The target, an LSM domain protein from Butyrivibrio: MKLKQFYNKKVNIVTKEEIAFSGVVTEYFYPDENESGKESIVIDSSSGNPVEFYEEDIKIIYNQDII

The starting binder, a nanobody numbered sequentially along its chain: QVQLVESGGGSVQAGGSLRLSCAASGNISDNFAMGWFRQAPGKEREGVAALIVLVRNTYYADSVKGRFTVSLDNAKNTVYLQMNSLKPEDTALYYCAAAEVGGNSKLLDPDDYDYWGQGTQVTVSA

A model of the two together, with the target as the first chain:
């Protein structure tokens, strides 16, 4: 459950396509809650639309409050 | 497992420069942070500079901003700390450290690092 630790955190995400996203993790889904069988998170993007990430989509995720 | 070996410490006069090296071996991955810490006699270990391996973002303690630069040579698995305009208060044992970045990580907090080198001494004379 690598992604669960980021729930309610402001994060930066870089995807495997090397696209960057930032936002608050507002939802976390256990592997058994997804058809893929893998955990996922949703961030509240600056555009106002939620964006979902599966563990395999993410190259790095880290808390913005890191100092 | 990760192993870290510091080198490059020594004695310099105030205003001088030194470059510390931290050779890393083992399984350093893109989601790691690498940090430099220091401990003067009678003081607690404190964060100096840190870097996130994948994105190369760098972070510095206020006391060293503008004077110290952390960098990574990925080909050599080596992190550097370039220390310029050294002051006597920079005198300390300098450590290299590494950890995976997690949800509660603070990059200048020594308690959040799992792997440590043995340290290299820096002495700055007035």
């Amino acid at each position: 459950m690598k992604l669960k630790q980021f729930y309610n955190k402001k994060v930066n995400i870089v995807t495997k396509e090397e696209i960057a996203f930032s936002g608050v993790v507002t939802e976390y889904f256990y592997p058994d809650e997804n058809e893929s069988g893998k955990e996922s998170i949703v961030i509240d993007s600056s555009s106002g639309n939620p964006v979902e990430f599966y563990e395999e989509d993410i190259k790095i995720i880290y808390n913005q409050d890191i100092i | 497992q990760v192993q870290l070996v510091e080198s490059g410490g020594g004695s310099v006069q105030a205003g001088g420069s030194l470059r510390l090296s931290c050779a890393a071996s083992g399984n350093i991955s893109d989601n790691f942070a690498m940090g430099w810490f220091r401990q003067a006699p009678g003081k607690e270990r404190e964060g100096v500079a840190a870097l996130i391996v994948l994105v190369r973002n760098t972070y510095y303690a206020d006391s060293v901003k503008g004077r110290f630069t952390v960098s990574l040579d990925n080909a050599k698995n080596t992190v550097y700390l370039q220390m310029n305009s050294l002051k006597p208060e920079d005198t300390a044992l300098y450590y290299c450290a590494a950890a995976e970045v997690g949800g509660n990580s603070k990059l200048l907090d020594p308690d959040d690092y799992d792997y440590w080198g043995q340290g290299t001494q820096v002495t700055v004379s007035a």

The site centred on a target strand bearing Ile60, Ile61 and Tyr62, and on the tail ending in Ile66 and Ile67. The binder's CDR2 lay against both, while CDR3 followed the tail and reached a helix at the target's Gln5. All structures and binding effects described here were computed, and none was measured.

The first variant combined Y59L, G103L and L107Y. The binder's Tyr59 had rested on the target's Ile66 and Ile67, Gly103 had hydrogen-bonded to target Gln5 and Asn63, and Leu107 had held target Ile66. In a word, the prediction was worse. No reliable pose emerged, and no single edit could be blamed.

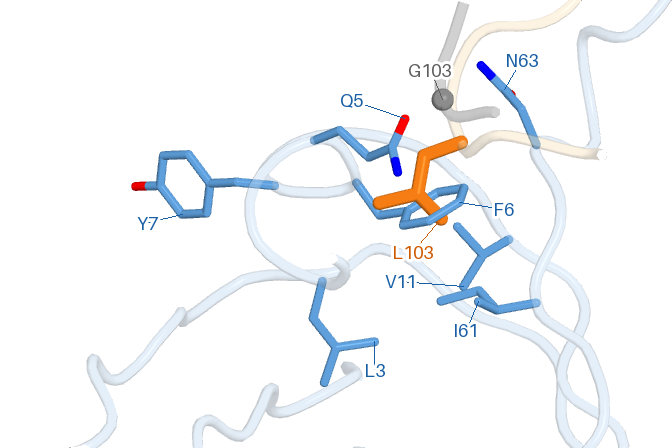
G103L is laid onto the earlier pose near target Gln5, Phe6 and Asn63, with the old residue gray, the new orange and the target blue. Each close-up shows one of several predicted models, with close polar atoms joined by dashes; the text goes by what most predictions agree on, which may be fewer bonds.

S105P replaced a CDR3 serine that grazed the target's Asp65 and Ile66. The binder's modelled grip loosened, and its placement became uncertain. Proline may have restricted a backbone that needed to adapt to the tail.

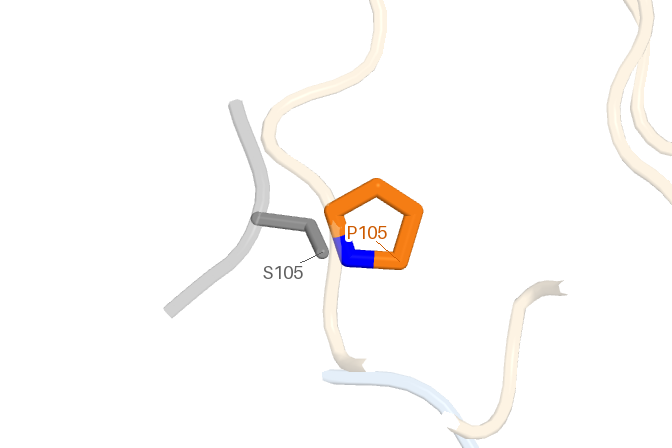
S105P is shown with no target residue near enough to draw.

G102R and N104V changed a glycine that brushed the target's Gln5 and Phe6 and an asparagine bonded to its Lys9. The model suggested little effect on binding, and the starting design stayed. Arg102 formed a salt bridge with target Glu55, but Val104 only skimmed target Ile66 and CDR2 lost contacts with target Tyr62, perhaps cancelling the gain.

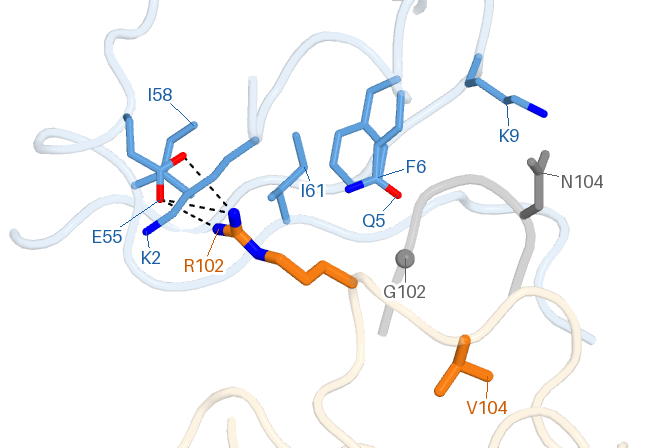
G102R and N104V are shown near target Lys9, Glu55 and Ile61.

The next variant paired G102R, at the same glycine, with N57E, where the CDR2 asparagine hydrogen-bonded to the target's Tyr62. The predicted effect was neutral, and neither edit was kept. Glu57 preserved the bond, while Arg102 found no lasting partner.

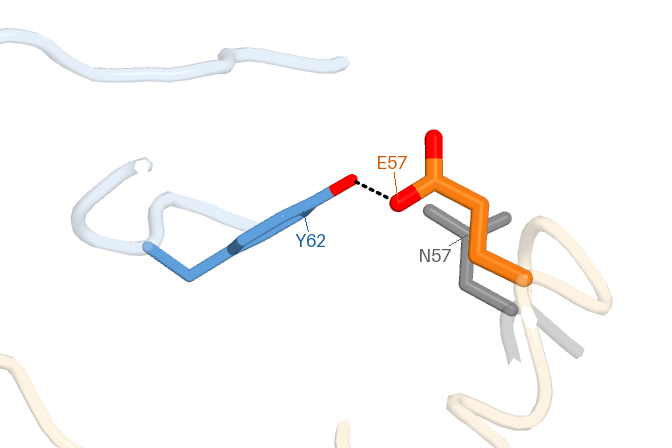
N57E is shown beside target Tyr62.

L54V, Y59S and S105N altered a leucine seated on the target's Val14, Lys59 and Ile60, along with the tyrosine and serine beside its tail. The computed hold weakened, leaving no dependable pose. Shrinking both CDR2 side chains plausibly removed useful nonpolar surface.

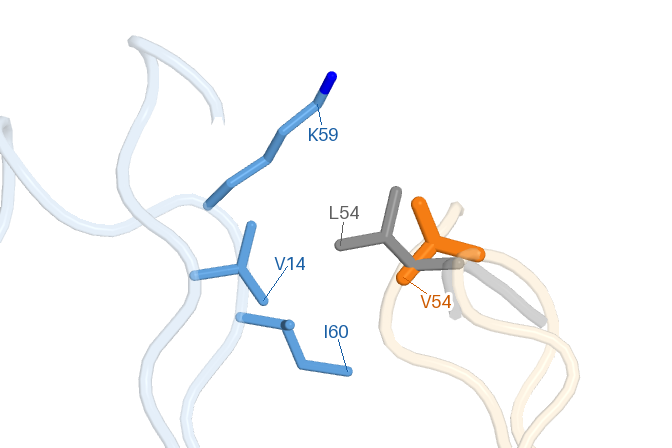
L54V is laid onto the earlier pose near target Val14, Lys59 and Ile60.

G102R and N104V returned with L107I, at the leucine that met the target's Ile66 through both side chain and backbone. Binding was predicted to improve, and this became the best design so far. Ile107 kept both interactions, Val104 settled against the same isoleucine, and Arg102 bridged to target Glu55, although the bonds from Gly103 disappeared. Since the pair alone had been neutral, L107I made the difference here, perhaps because a β-branched residue favors an extended backbone.

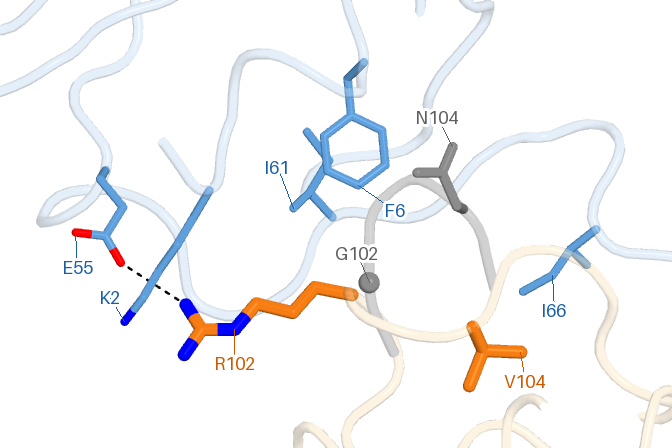
G102R and N104V are shown near target Lys2, Glu55 and Ile66, with the old binder laid onto the new pose.

L54E, V101F and K106R came next. The binder's Leu54 had touched target Val14 and Ile60, Val101 had touched target Ile60 and Tyr62, and Lys106 had bonded to the tail's backbone. The forecast was far worse, with no trustworthy pose. A charge on the nonpolar patch was a plausible cause, though the edits were not separated.

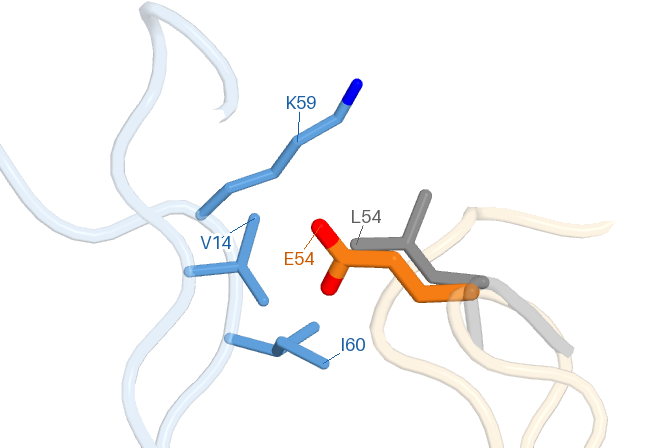
L54E is laid onto the earlier pose near target Val14, Lys59 and Ile60.

Y59W enlarged the CDR2 ring lying on the target's Ile66 and Ile67. The predicted grip slackened sharply, and the binder found no settled position. The earlier contacts did not explain why.

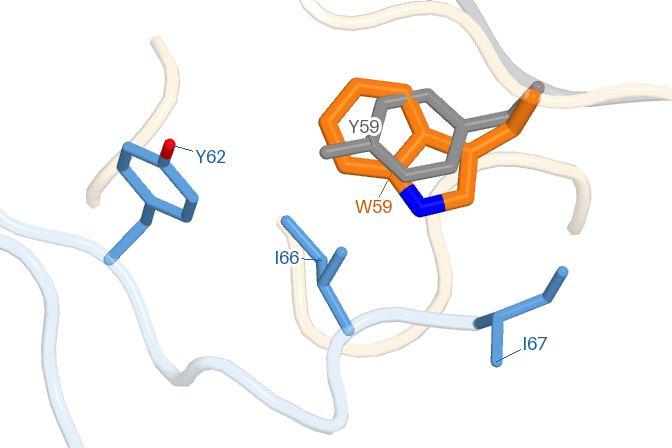
Y59W is shown with target Tyr62, Ile66 and Ile67.

N57E was then tried alone, again replacing the asparagine bonded to the target's Tyr62. By the model's account, it greatly diminished binding. No clear pose remained, a surprise given that glutamate had preserved this bond before.

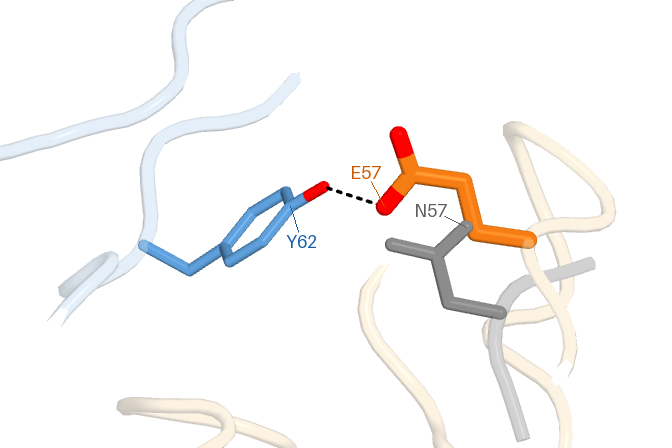
N57E is shown next to target Tyr62.

Another variant joined Y59W, at the tyrosine on the target's tail, to G103F, at a glycine now without steady contacts. The prediction was better, and both edits were carried forward. Phe103 nestled among the target's Lys2, Leu3, Phe6, Glu55 and Ile61, while Trp59 spanned its Tyr62, Ile66 and Ile67. Because tryptophan alone had fared badly, the phenylalanine was decisive, probably by anchoring CDR3 in a largely nonpolar pocket.

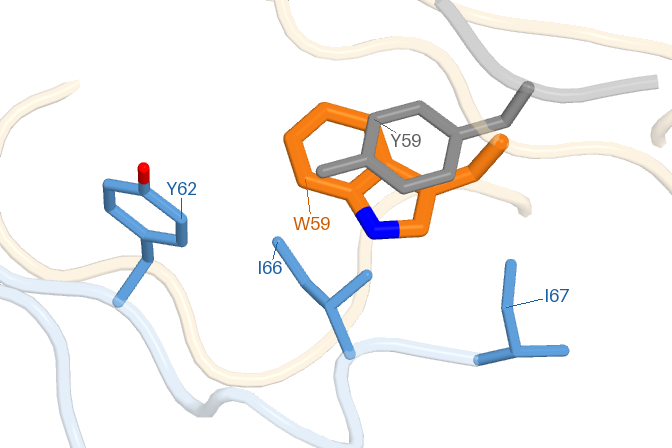
Y59W is shown against target Tyr62, Ile66 and Ile67.

K106E reversed the charge of a CDR3 lysine that by then only brushed the target's Ile66. The modelled hold became much weaker, with no convincing pose. Repulsion from the target's nearby Asp65 may have been responsible.

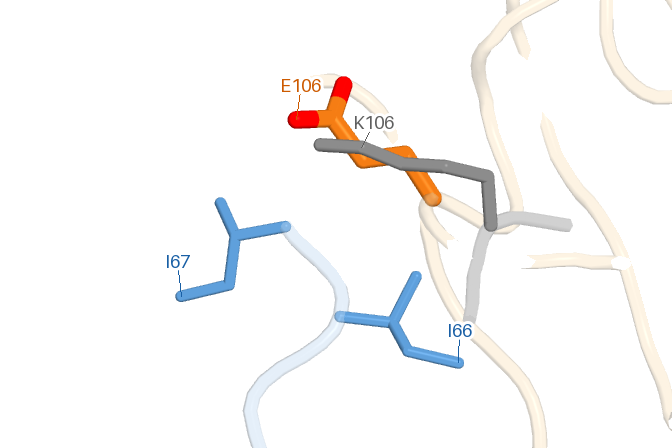
K106E is shown near target Ile66 and Ile67.

I107T and L108Y replaced the aliphatic residues resting on the target's Ile66 and Ile67, respectively. The model indicated a steep loss of binding and could not place the binder reliably. Both edits brought hydroxyl groups to a greasy surface, which probably suited it poorly.

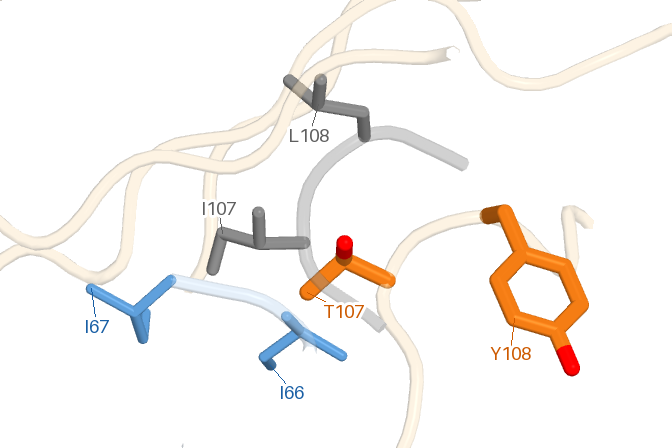
I107T and L108Y are shown with target Ile66 and Ile67.

F103N, S105A and I107A changed the phenylalanine in the pocket, a serine now bonded to the target's Gln5 and Asn63, and the isoleucine on its Ile66. The computed verdict was far worse, and the pose was unresolved. Removing nonpolar bulk and a hydroxyl together presumably left CDR3 little to hold with.

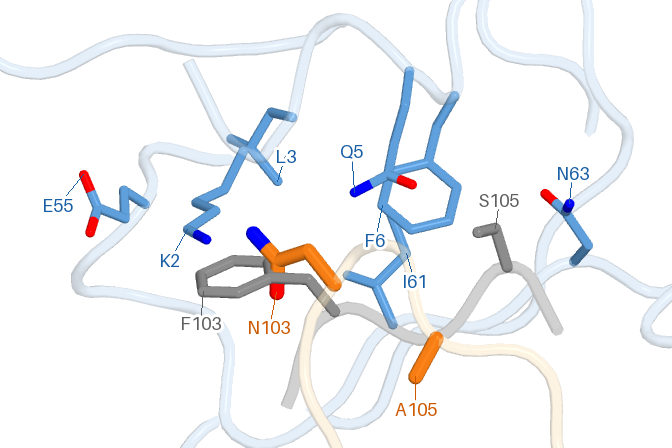
F103N and S105A are laid onto the earlier pose near target Leu3, Gln5, Phe6 and Asn63.

V104R and S105V altered that serine and its neighbor, a valine that touched the target's Ile60, Tyr62 and Ile66 and paired backbones with its Ile61 and Asn63. The expected grip was greatly loosened, and no firm pose appeared. Arginine probably fitted badly in the nonpolar cluster, and valine could not supply the serine's hydroxyl.

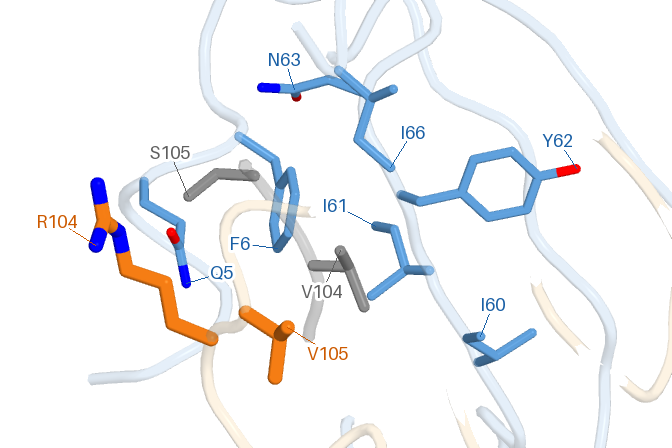
V104R and S105V are laid onto the earlier pose near target Gln5, Ile60, Tyr62 and Ile66.

N57E was applied to the design carrying Trp59 and Phe103, where the asparagine still bonded to the target's Tyr62. The model predicted much stronger binding, making this the best design so far. Glu57 kept the bond and also lay against the ring, while Lys106 regained its hold on target Ile67. The same edit had been harmful before Trp59 and Phe103 arrived, so its longer side chain apparently helped only once they had steadied the interface.

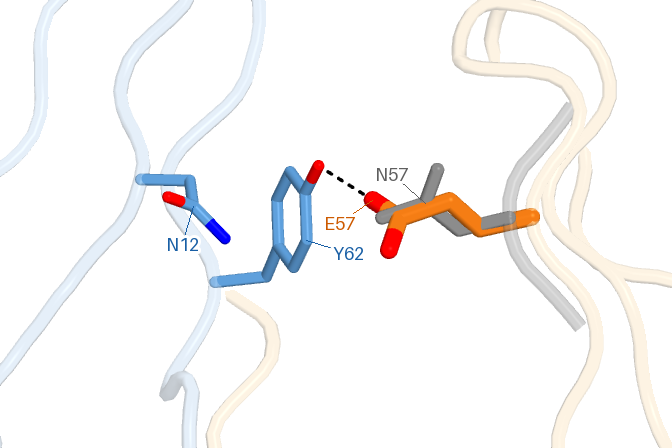
N57E is shown with target Asn12 and Tyr62.

I107T, on its own, replaced the isoleucine that covered the target's Ile66 and paired with its backbone. The predicted result was far worse. Thr107 still touched that residue, but the backbone bond vanished, as did the bond from Glu57 to target Tyr62. Threonine is also β-branched, so branching without nonpolar bulk seemed insufficient.

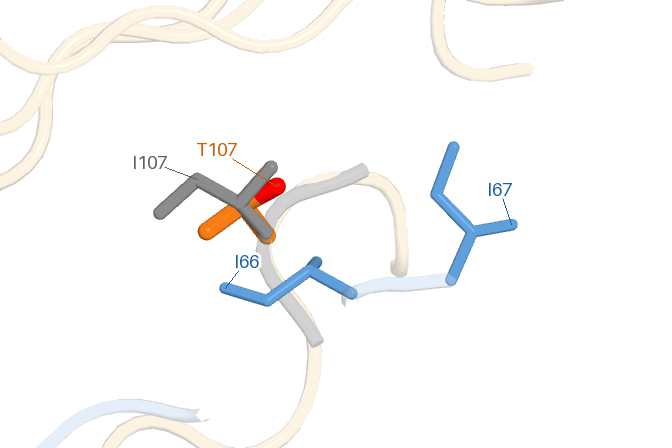
I107T is shown beside target Ile66 and Ile67.

V55I lengthened a CDR2 valine resting on the target's Tyr62. The modelled grip loosened. Ile55 kept the contact, but Leu54 left target Val14 and Glu57 lost its hydrogen bond, suggesting that the extra carbon displaced its neighbors.

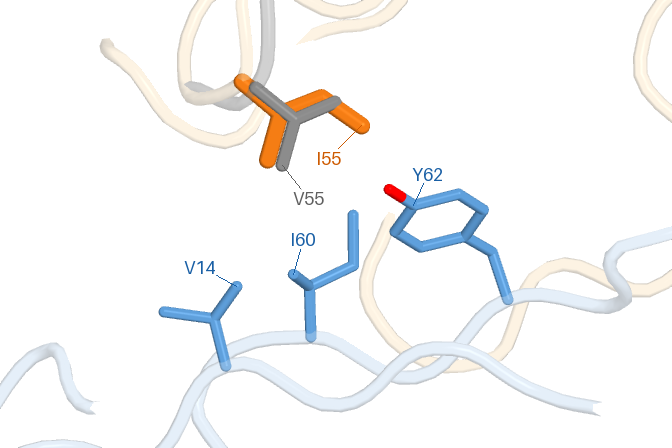
V55I is shown near target Val14, Ile60 and Tyr62.

R102M replaced an arginine that formed a salt bridge with the target's Glu55 and bonded to the backbone of its Glu55, Ile58 and Ile61. The calculation pointed to much weaker binding. The pose shifted, with Met102 meeting target Lys2 and Gln5 instead. Methionine offered length but no charge or side-chain hydrogen donors, which had probably held the loop in register.

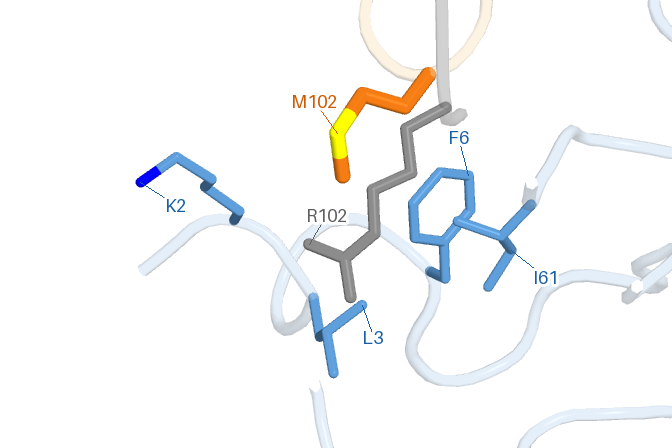
R102M is shown near target Lys2, Leu3, Phe6 and Ile61, with the old binder laid onto the new pose.

W59Y and R102N changed that same arginine and the tryptophan spanning the target's Tyr62 and tail. The prediction was far worse. Tyr59 reached only the tail, and Asn102 bonded to the backbone of target Ile61 but made no salt bridge. Either loss could have mattered, though the second echoed the methionine result.

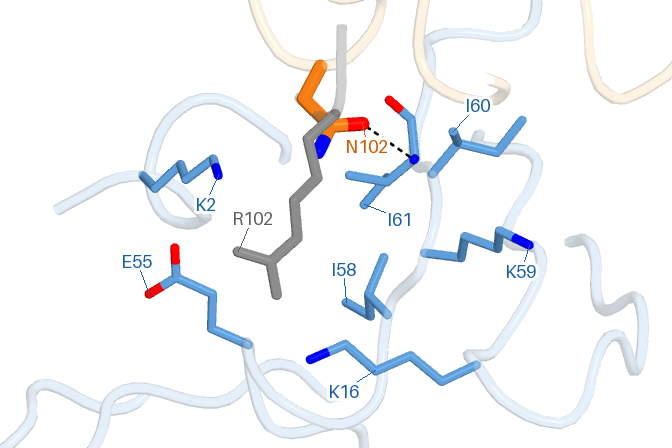
R102N is shown near target Lys16, Glu55, Ile58 and Ile61.

The best design overall carried N57E, Y59W, G102R, G103F, N104V and L107I. It was predicted to bind far better than the start, with a confidently modelled interface.

Its sequence: QVQLVESGGGSVQAGGSLRLSCAASGNISDNFAMGWFRQAPGKEREGVAALIVLVRETWYADSVKGRFTVSLDNAKNTVYLQMNSLKPEDTALYYCAAAEVRFVSKILDPDDYDYWGQGTQVTVSA

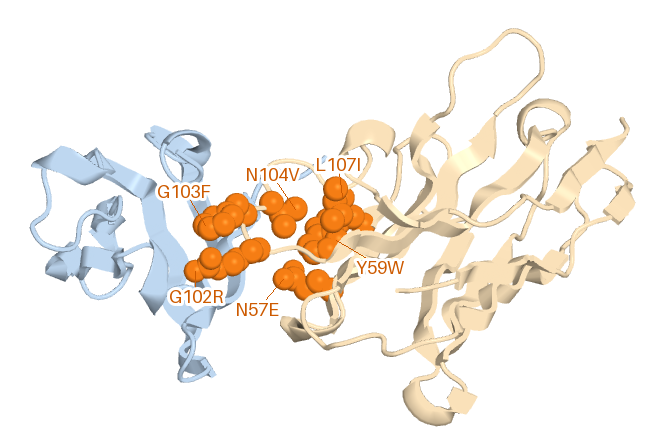
The final complex is shown with the target pale blue, the binder pale orange and the changed side chains as orange spheres.

The predictions favored a binder whose CDR3 paired with the target's backbone at Ile61, Asn63 and Ile66 while covering the nonpolar surfaces alongside. On the binder, this meant arginine at 102 for the target's Glu55, phenylalanine at 103 for the pocket by its Leu3 and Phe6, and valine at 104 and isoleucine at 107 around its Ile66. Ser105 supplied a bond to target Gln5, while Lys106 and Leu108 held the tail. In CDR2, Leu54 covered target Val14 and Ile60, and Val55, Glu57 and Trp59 gathered around target Tyr62.

The predictions disfavored replacing the binder's Arg102 with a neutral residue, proline at 105, an acid at 106, a polar residue at 107 and added bulk at 55. They also favored combinations over isolated edits, since Trp59 was accepted only alongside Phe103, and Glu57 helped only after both were in place.